The target is an OmpH family outer membrane protein from Hymenobacter.

Target sequence: MRRILFCLFVFLSTACKSGTVYINSNKIIEQYHGATGKKQAFLNQAKIWQANLDSLTAEMQAVKGAQAAAKEQQLLQYREAIQQKAQAEEARVSQEILTEINAYIKQYGKEKGYDFILGATDNGNIVYAAEGKDITEEVLAGLNKQYDQQHTAGK

Starting binder sequence: MNFFNFFRRAIKLIFIKDLVKRKARKNGNEEDVSEYLSAALRAAHDMSDEELDELIEELESELSD

In silico complex, binder last:
Amino acid sequence: MRRILFCLFVFLSTACKSGTVYINSNKIIEQYHGATGKKQAFLNQAKIWQANLDSLTAEMQAVKGAQAAAKEQQLLQYREAIQQKAQAEEARVSQEILTEINAYIKQYGKEKGYDFILGATDNGNIVYAAEGKDITEEVLAGLNKQYDQQHTAGK
Amino acid sequence: MNFFNFFRRAIKLIFIKDLVKRKARKNGNEEDVSEYLSAALRAAHDMSDEELDELIEELESELSD
């Protein structure tokens, strides 16, 4: 009786956590639904920017001399404005996405009892890991499930 | 890299689209602008960021002639 209970407790203790695991950081970022939606929103904005450039180019080609030169300057200024807006949007979106992903991973690591969750990059910062240490798929599935639930809650 | 590069790269492709259309009109290829543009964009899709910058500079130089 007491020997059986003691063996059961030891079994439960030895079945607990692994200390260090890793994720594929690029795969998480690329396949996170929050990232995908922000890319699509940017592409929709880019269509508007393209249409405005097409309009400015047509206006420039409809005039000559000093008027054409003035329109060309307007076109170049619009290109610079688009580039600055795209850089600002990239910075904002990147910070939001990394914040969302890191918050989920911190929660996940606490719940699972991991000591470290390492981010693997294409630069080869992780040279070797044993089988079963890659938790990318389960982290990505949980992250996307949380995101999808938060973005369908108005129905 | 791929995600964080996406925004700047998309803008470079917009600029290339505009420059290619302007070049095609300058050269009198208005009949097949769509086909010419599609070929140019397929080539640009596989370029590195540095190659895209070089293409933009080349197209701008050709338009200033």

All structures here are predicted, and the binding outcomes are computed from them rather than measured.

The first variant is F6->S/I14->Y, in the binder's first helix, where F6 touches target K39 and L43, and I14 touches target A46 and Q50. Predicted binding is far weaker, so the starting sequence remains the working design. The variant cannot be placed reliably on the target, leaving no contacts to explain the loss or distinguish the swaps.

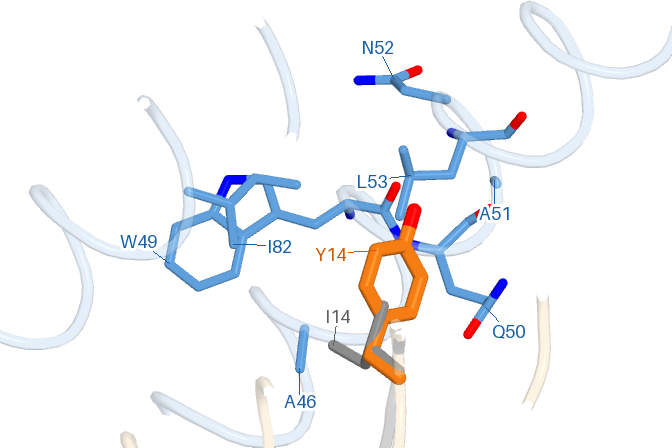
I14->Y overlaid on the starting pose near target A46, W49 and Q50, with the old side chain gray, the new one orange and target residues blue. Only one of the repeated predictions is pictured each time, with dashes for its possible hydrogen bonds; the text counts only contacts that most of the models share.

The swap F15->I replaces a ring lying against target R79. The prediction is essentially unchanged, and F15 stays. Isoleucine meets target R79 and Q83, suggesting that a branched hydrocarbon can stand in for the ring.

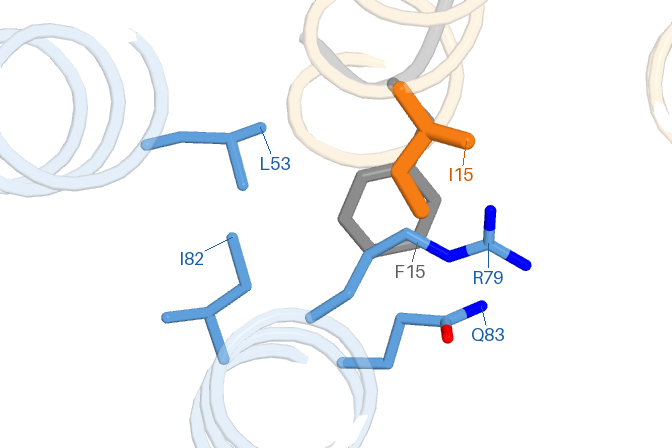
F15->I beside target R79, I82 and Q83.

D18->T changes an aspartate that hydrogen-bonds to target T57 and sits near the negatively charged target D54. The predicted effect is positive, and T18 enters the working design. Threonine hydrogen-bonds to target Q50, while binder F15 gains target I82 and binder R22 gains target M60. Relief of charge repulsion is a likely reason.

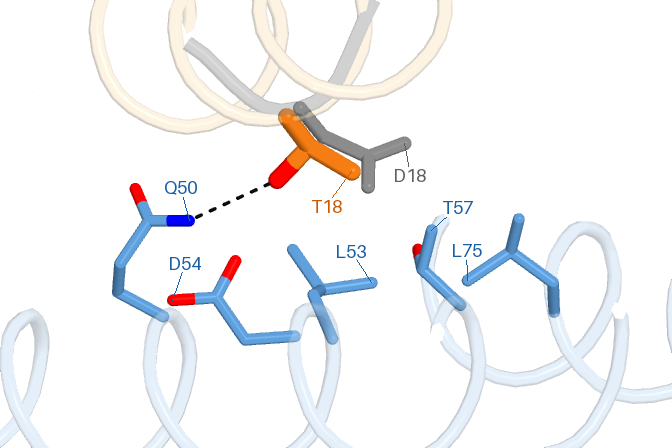
D18->T among target Q50, D54 and T57.

T18->Y puts a large ring in place of the threonine bonded to target Q50. The two come out level in the prediction, so T18 stays. Tyrosine rests against target L53 and L75, perhaps trading the hydrogen bond for comparable nonpolar contact while remaining uncharged.

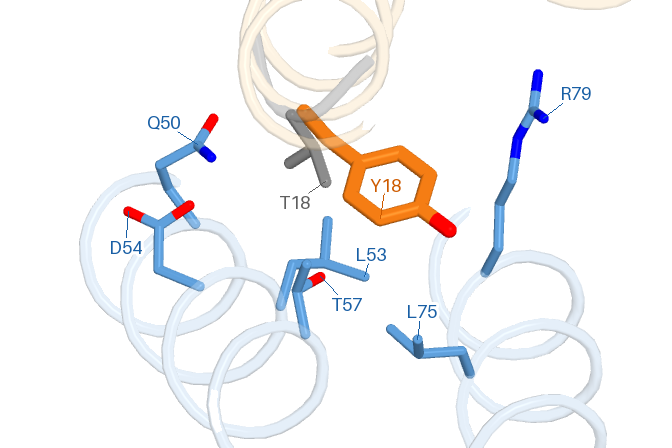
T18->Y near target Q50, L53 and L75.

F7->I alters a binder ring touching target F42, E90 and V93. Predicted binding holds steady, and F7 is retained. Isoleucine contacts target F42, A86, E89 and E90, while binder F3 loses a backbone hydrogen bond to target E30. This site apparently does not require an aromatic residue.

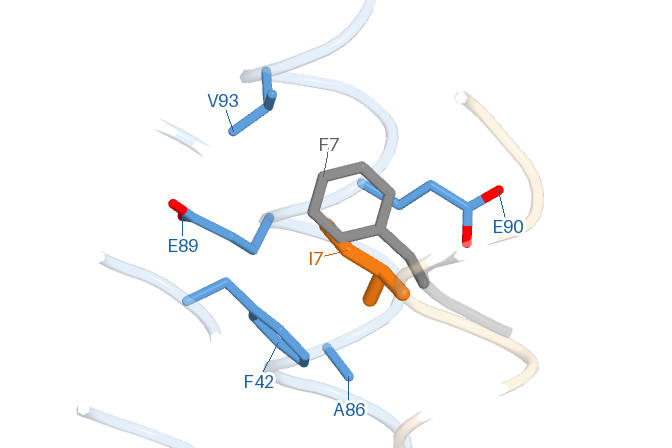
F7->I near target F42, A86 and E90.

F7->W/I14->T enlarges that same ring and shrinks the side chain facing target A46 and Q50. The variant underperforms in silico and is dropped. Tryptophan additionally reaches target K38 and K39, whereas threonine keeps only target Q50. Either excess bulk at 7 or lost nonpolar contact at 14 could be responsible.

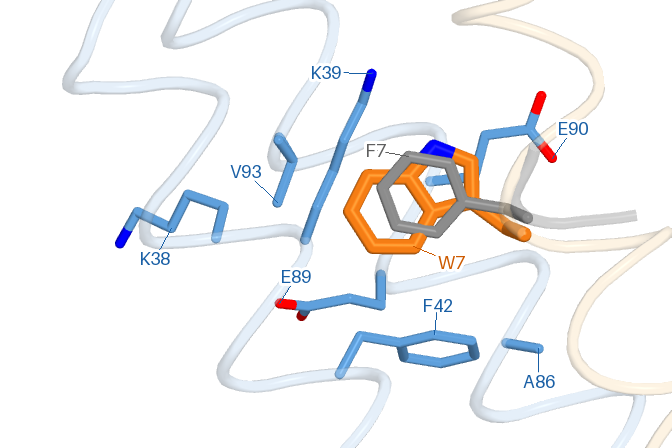
F7->W with target K38, K39, F42 and E90.

Farther along the first helix, R25->F replaces an arginine that both touches and hydrogen-bonds to target Q61. It comes out ahead in the prediction, and F25 joins the working design. Phenylalanine keeps the contact without the hydrogen bond. A flat nonpolar face may suit this glutamine better, since exposed hydrogen bonds compete with water and often add little.

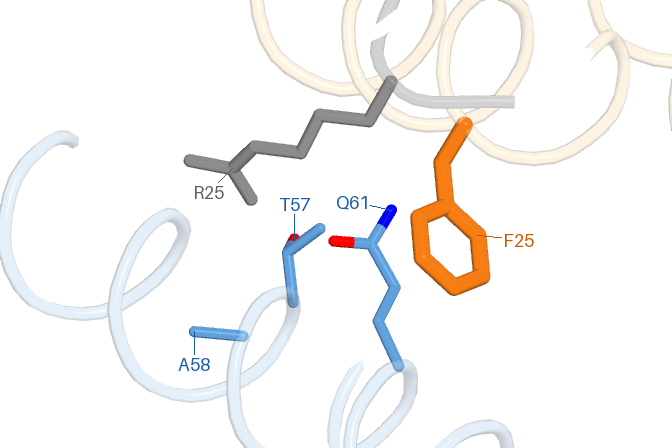
R25->F beside target T57, A58 and Q61.

F7->Y adds a hydroxyl to the ring contacting target F42, E90 and V93. The predicted effect is neutral, and the swap is set aside. Tyrosine preserves those contacts, adds target E89 and hydrogen-bonds to the backbone of target K38. The new bond may only repay the cost of stripping water from the hydroxyl.

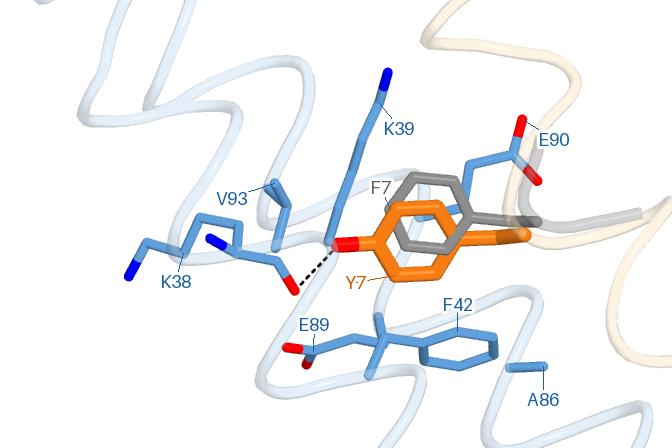
F7->Y near target K38, F42 and E90.

In F6->Y/T18->Y, the original F6 lies against target K39 and L43, while T18 now only grazes target Q50, L53 and T57. The pair comes out behind in the prediction and is discarded. Binder Y6 keeps the same partners and Y18 settles against target L53 and L75, so the contacts do not explain the loss. Y18 was tolerated earlier, but before F25 was present, so neither swap is isolated.

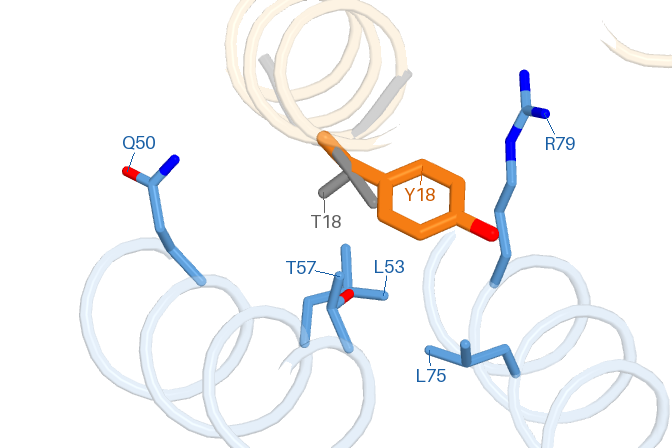
T18->Y with target L53, L75 and R79.

F6->P removes the aromatic ring beside target K39 and L43. Predicted binding is about the same, and F6 stays. Proline touches only target K39, while binder F4 gains target E90 and V93. Such adjustments may compensate, and proline is often tolerated near the start of a helix.

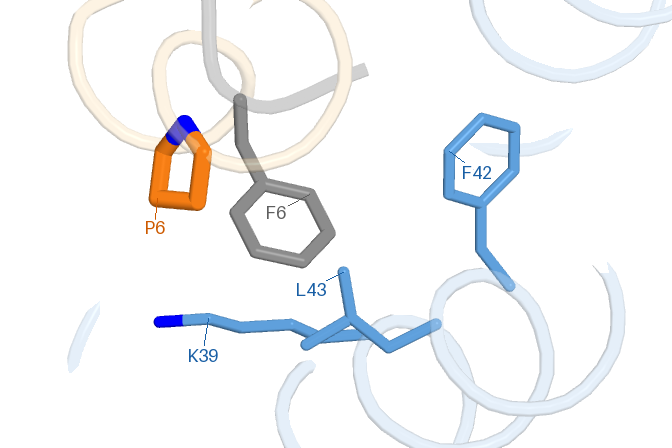
F6->P beside target K39, F42 and L43.

R22->D reverses the charge of an arginine that forms a salt bridge with target E72 and lies along target T57, M60 and L75. The predicted effect is negative, so R22 remains. Aspartate touches target T57 and hydrogen-bonds to target Q61, which probably cannot replace the salt bridge and the long side chain's nonpolar contacts.

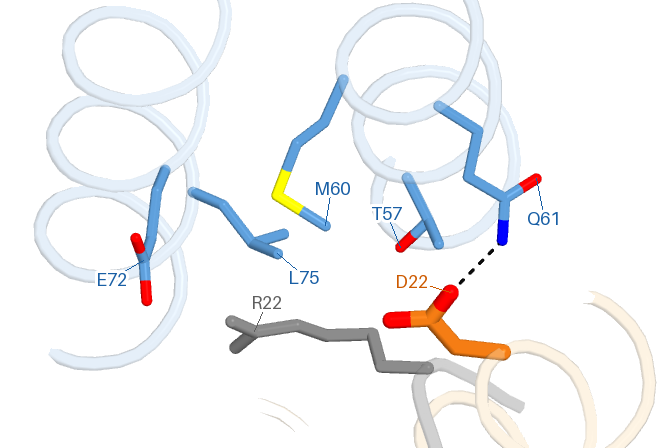
R22->D among target T57, M60, Q61 and E72.

I14->L moves the branch point of the side chain facing target A46 and Q50. The variant performs about equally in silico, and I14 is kept. Leucine holds both contacts and adds target L53. Its similar size and nonpolar character probably make it an even exchange.

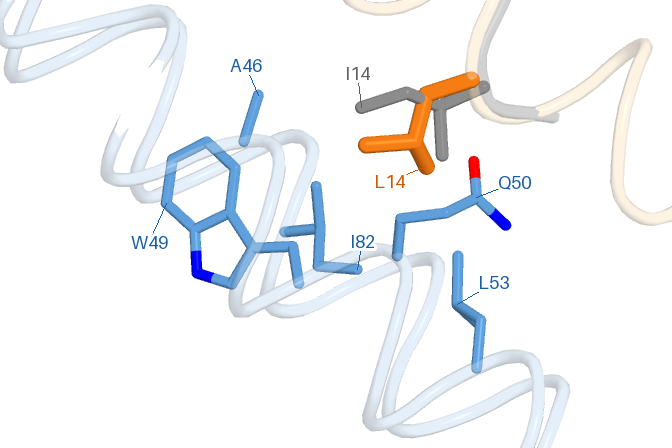
I14->L near target A46, Q50 and L53.

T18->Y/R22->Y replaces both the threonine skimming target Q50, L53 and T57 and the arginine paired with target E72. This variant falls far behind in the prediction and is dropped. Binder Y18 contacts target L75 and R79, while Y22 retains only target M60. Losing the salt bridge plausibly contributes, though large rings one helical turn apart may also crowd each other.

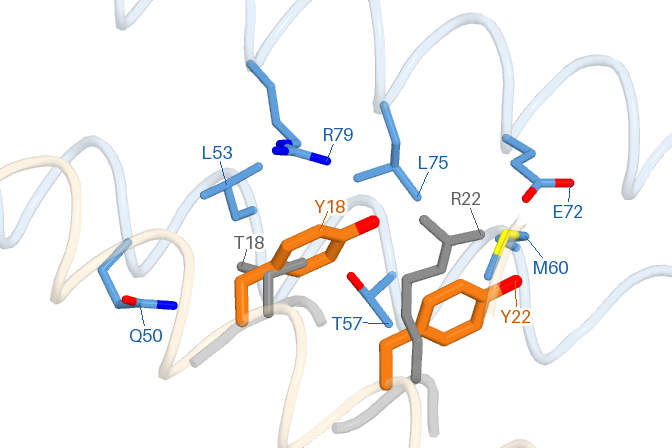
T18->Y/R22->Y among target M60, E72, L75 and R79.

I14->Q/T18->W puts a polar residue where isoleucine meets target A46 and Q50, and a double ring where threonine brushes target Q50, L53 and T57. Predicted binding is weaker, and neither swap is kept. Tryptophan lies against target L53, L75 and R79 and hydrogen-bonds to target T57, but glutamine touches only target Q50, and binder K17 loses its contact there. The cost may come from polarity at 14, bulk at 18, or both.

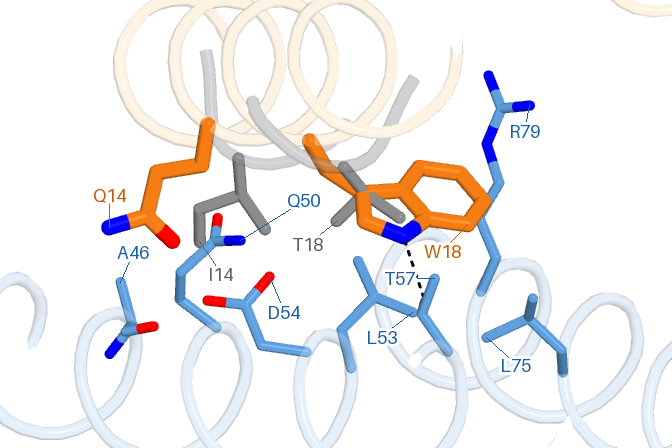
I14->Q/T18->W with target A46, Q50, L53, T57 and L75.

F7->V/A10->V shrinks the residue touching target F42, E90 and V93 and enlarges an alanine that also meets target F42. The variant outperforms the working design in silico, and both valines are carried forward. Binder V7 contacts target F42, A86 and E90, and V10 reaches target L43 as well as F42. Nearby, binder F3 trades target I29 for K38 and F42, and binder M1 gains a backbone hydrogen bond to target K39, although binder R8 loses its salt bridge with target E90. Redistributing bulk may seat the helix better around target F42, but neither swap can be credited alone.

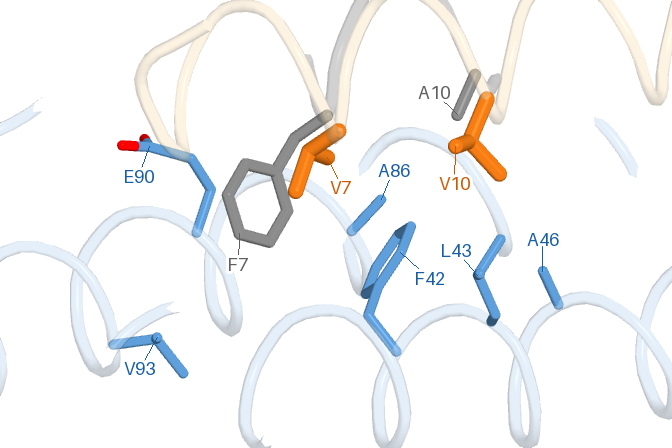
F7->V/A10->V around target F42, L43, A86 and E90.

N5->T changes an asparagine early in the first helix that has no consistent partner on the target. The predicted effect is neutral, so N5 stays. Threonine finds no lasting contact either, which likely explains why the swap matters so little.

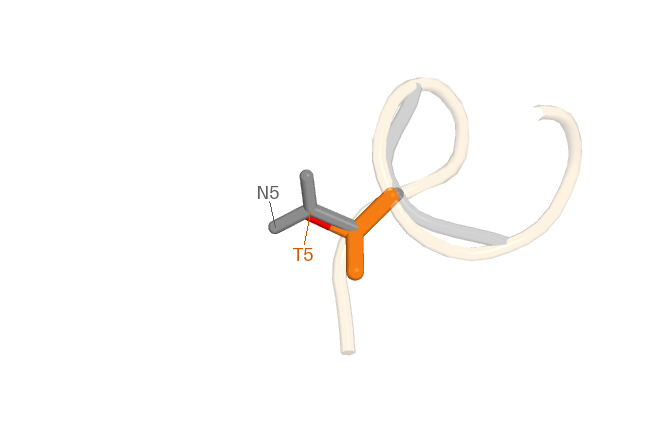
N5->T, with no target residue close enough to be drawn.

M1->Y/F25->Q alters the terminal loop methionine, with its backbone hydrogen bond to target K39, and the ring resting on target Q61. Predicted binding weakens, leaving the working design as it is. Binder Y1 only grazes target E30, while Q25 touches and hydrogen-bonds to target Q61. Binder F3 also loses target K38, and binder R22 loses target L75. The result fits a preference for a nonpolar face at 25, but the disturbed terminus could equally be responsible.

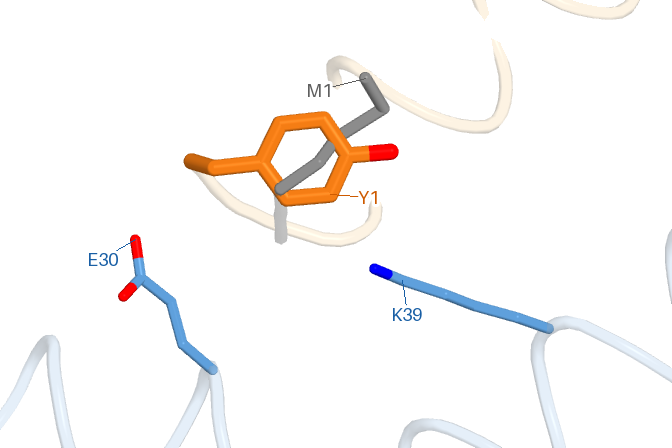
M1->Y near target E30 and K39.

The best design overall carries F7->V/A10->V/D18->T/R25->F. Its interface is modelled with confidence, and its predicted binding is far stronger than that of the starting sequence.

Final binder sequence: MNFFNFVRRVIKLIFIKTLVKRKAFKNGNEEDVSEYLSAALRAAHDMSDEELDELIEELESELSD

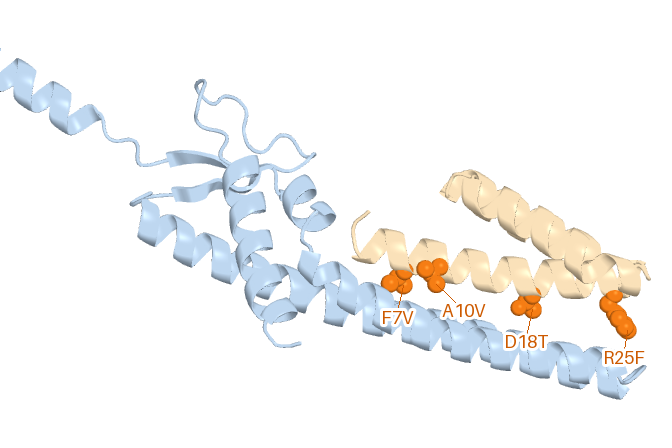
The final complex, with the target pale blue, the binder pale orange and the side chains changed from the start as orange spheres.

The predictions favor a binder that lays one long, largely nonpolar helical face along the target's helices. Binder F3, F6, V7, V10 and I11 surround target F42. Position 7 accepts several hydrophobic shapes and does best as valine paired with valine at 10. Position 14 suits isoleucine or leucine beside target Q50 and L53, and position 15 takes phenylalanine or isoleucine against target R79.

Farther along, the predictions favor an uncharged residue such as threonine at 18, arginine at 22 to reach target E72, and phenylalanine at 25 against target Q61. Binder K21 and E60 form modelled salt bridges with target D54 and R79, respectively, though neither is varied. Aspartate at 18 or 22 is the clearest thing to avoid. Polar side chains at 14 and large rings at 18 also call for caution, although their predicted losses appear only in combination with other swaps.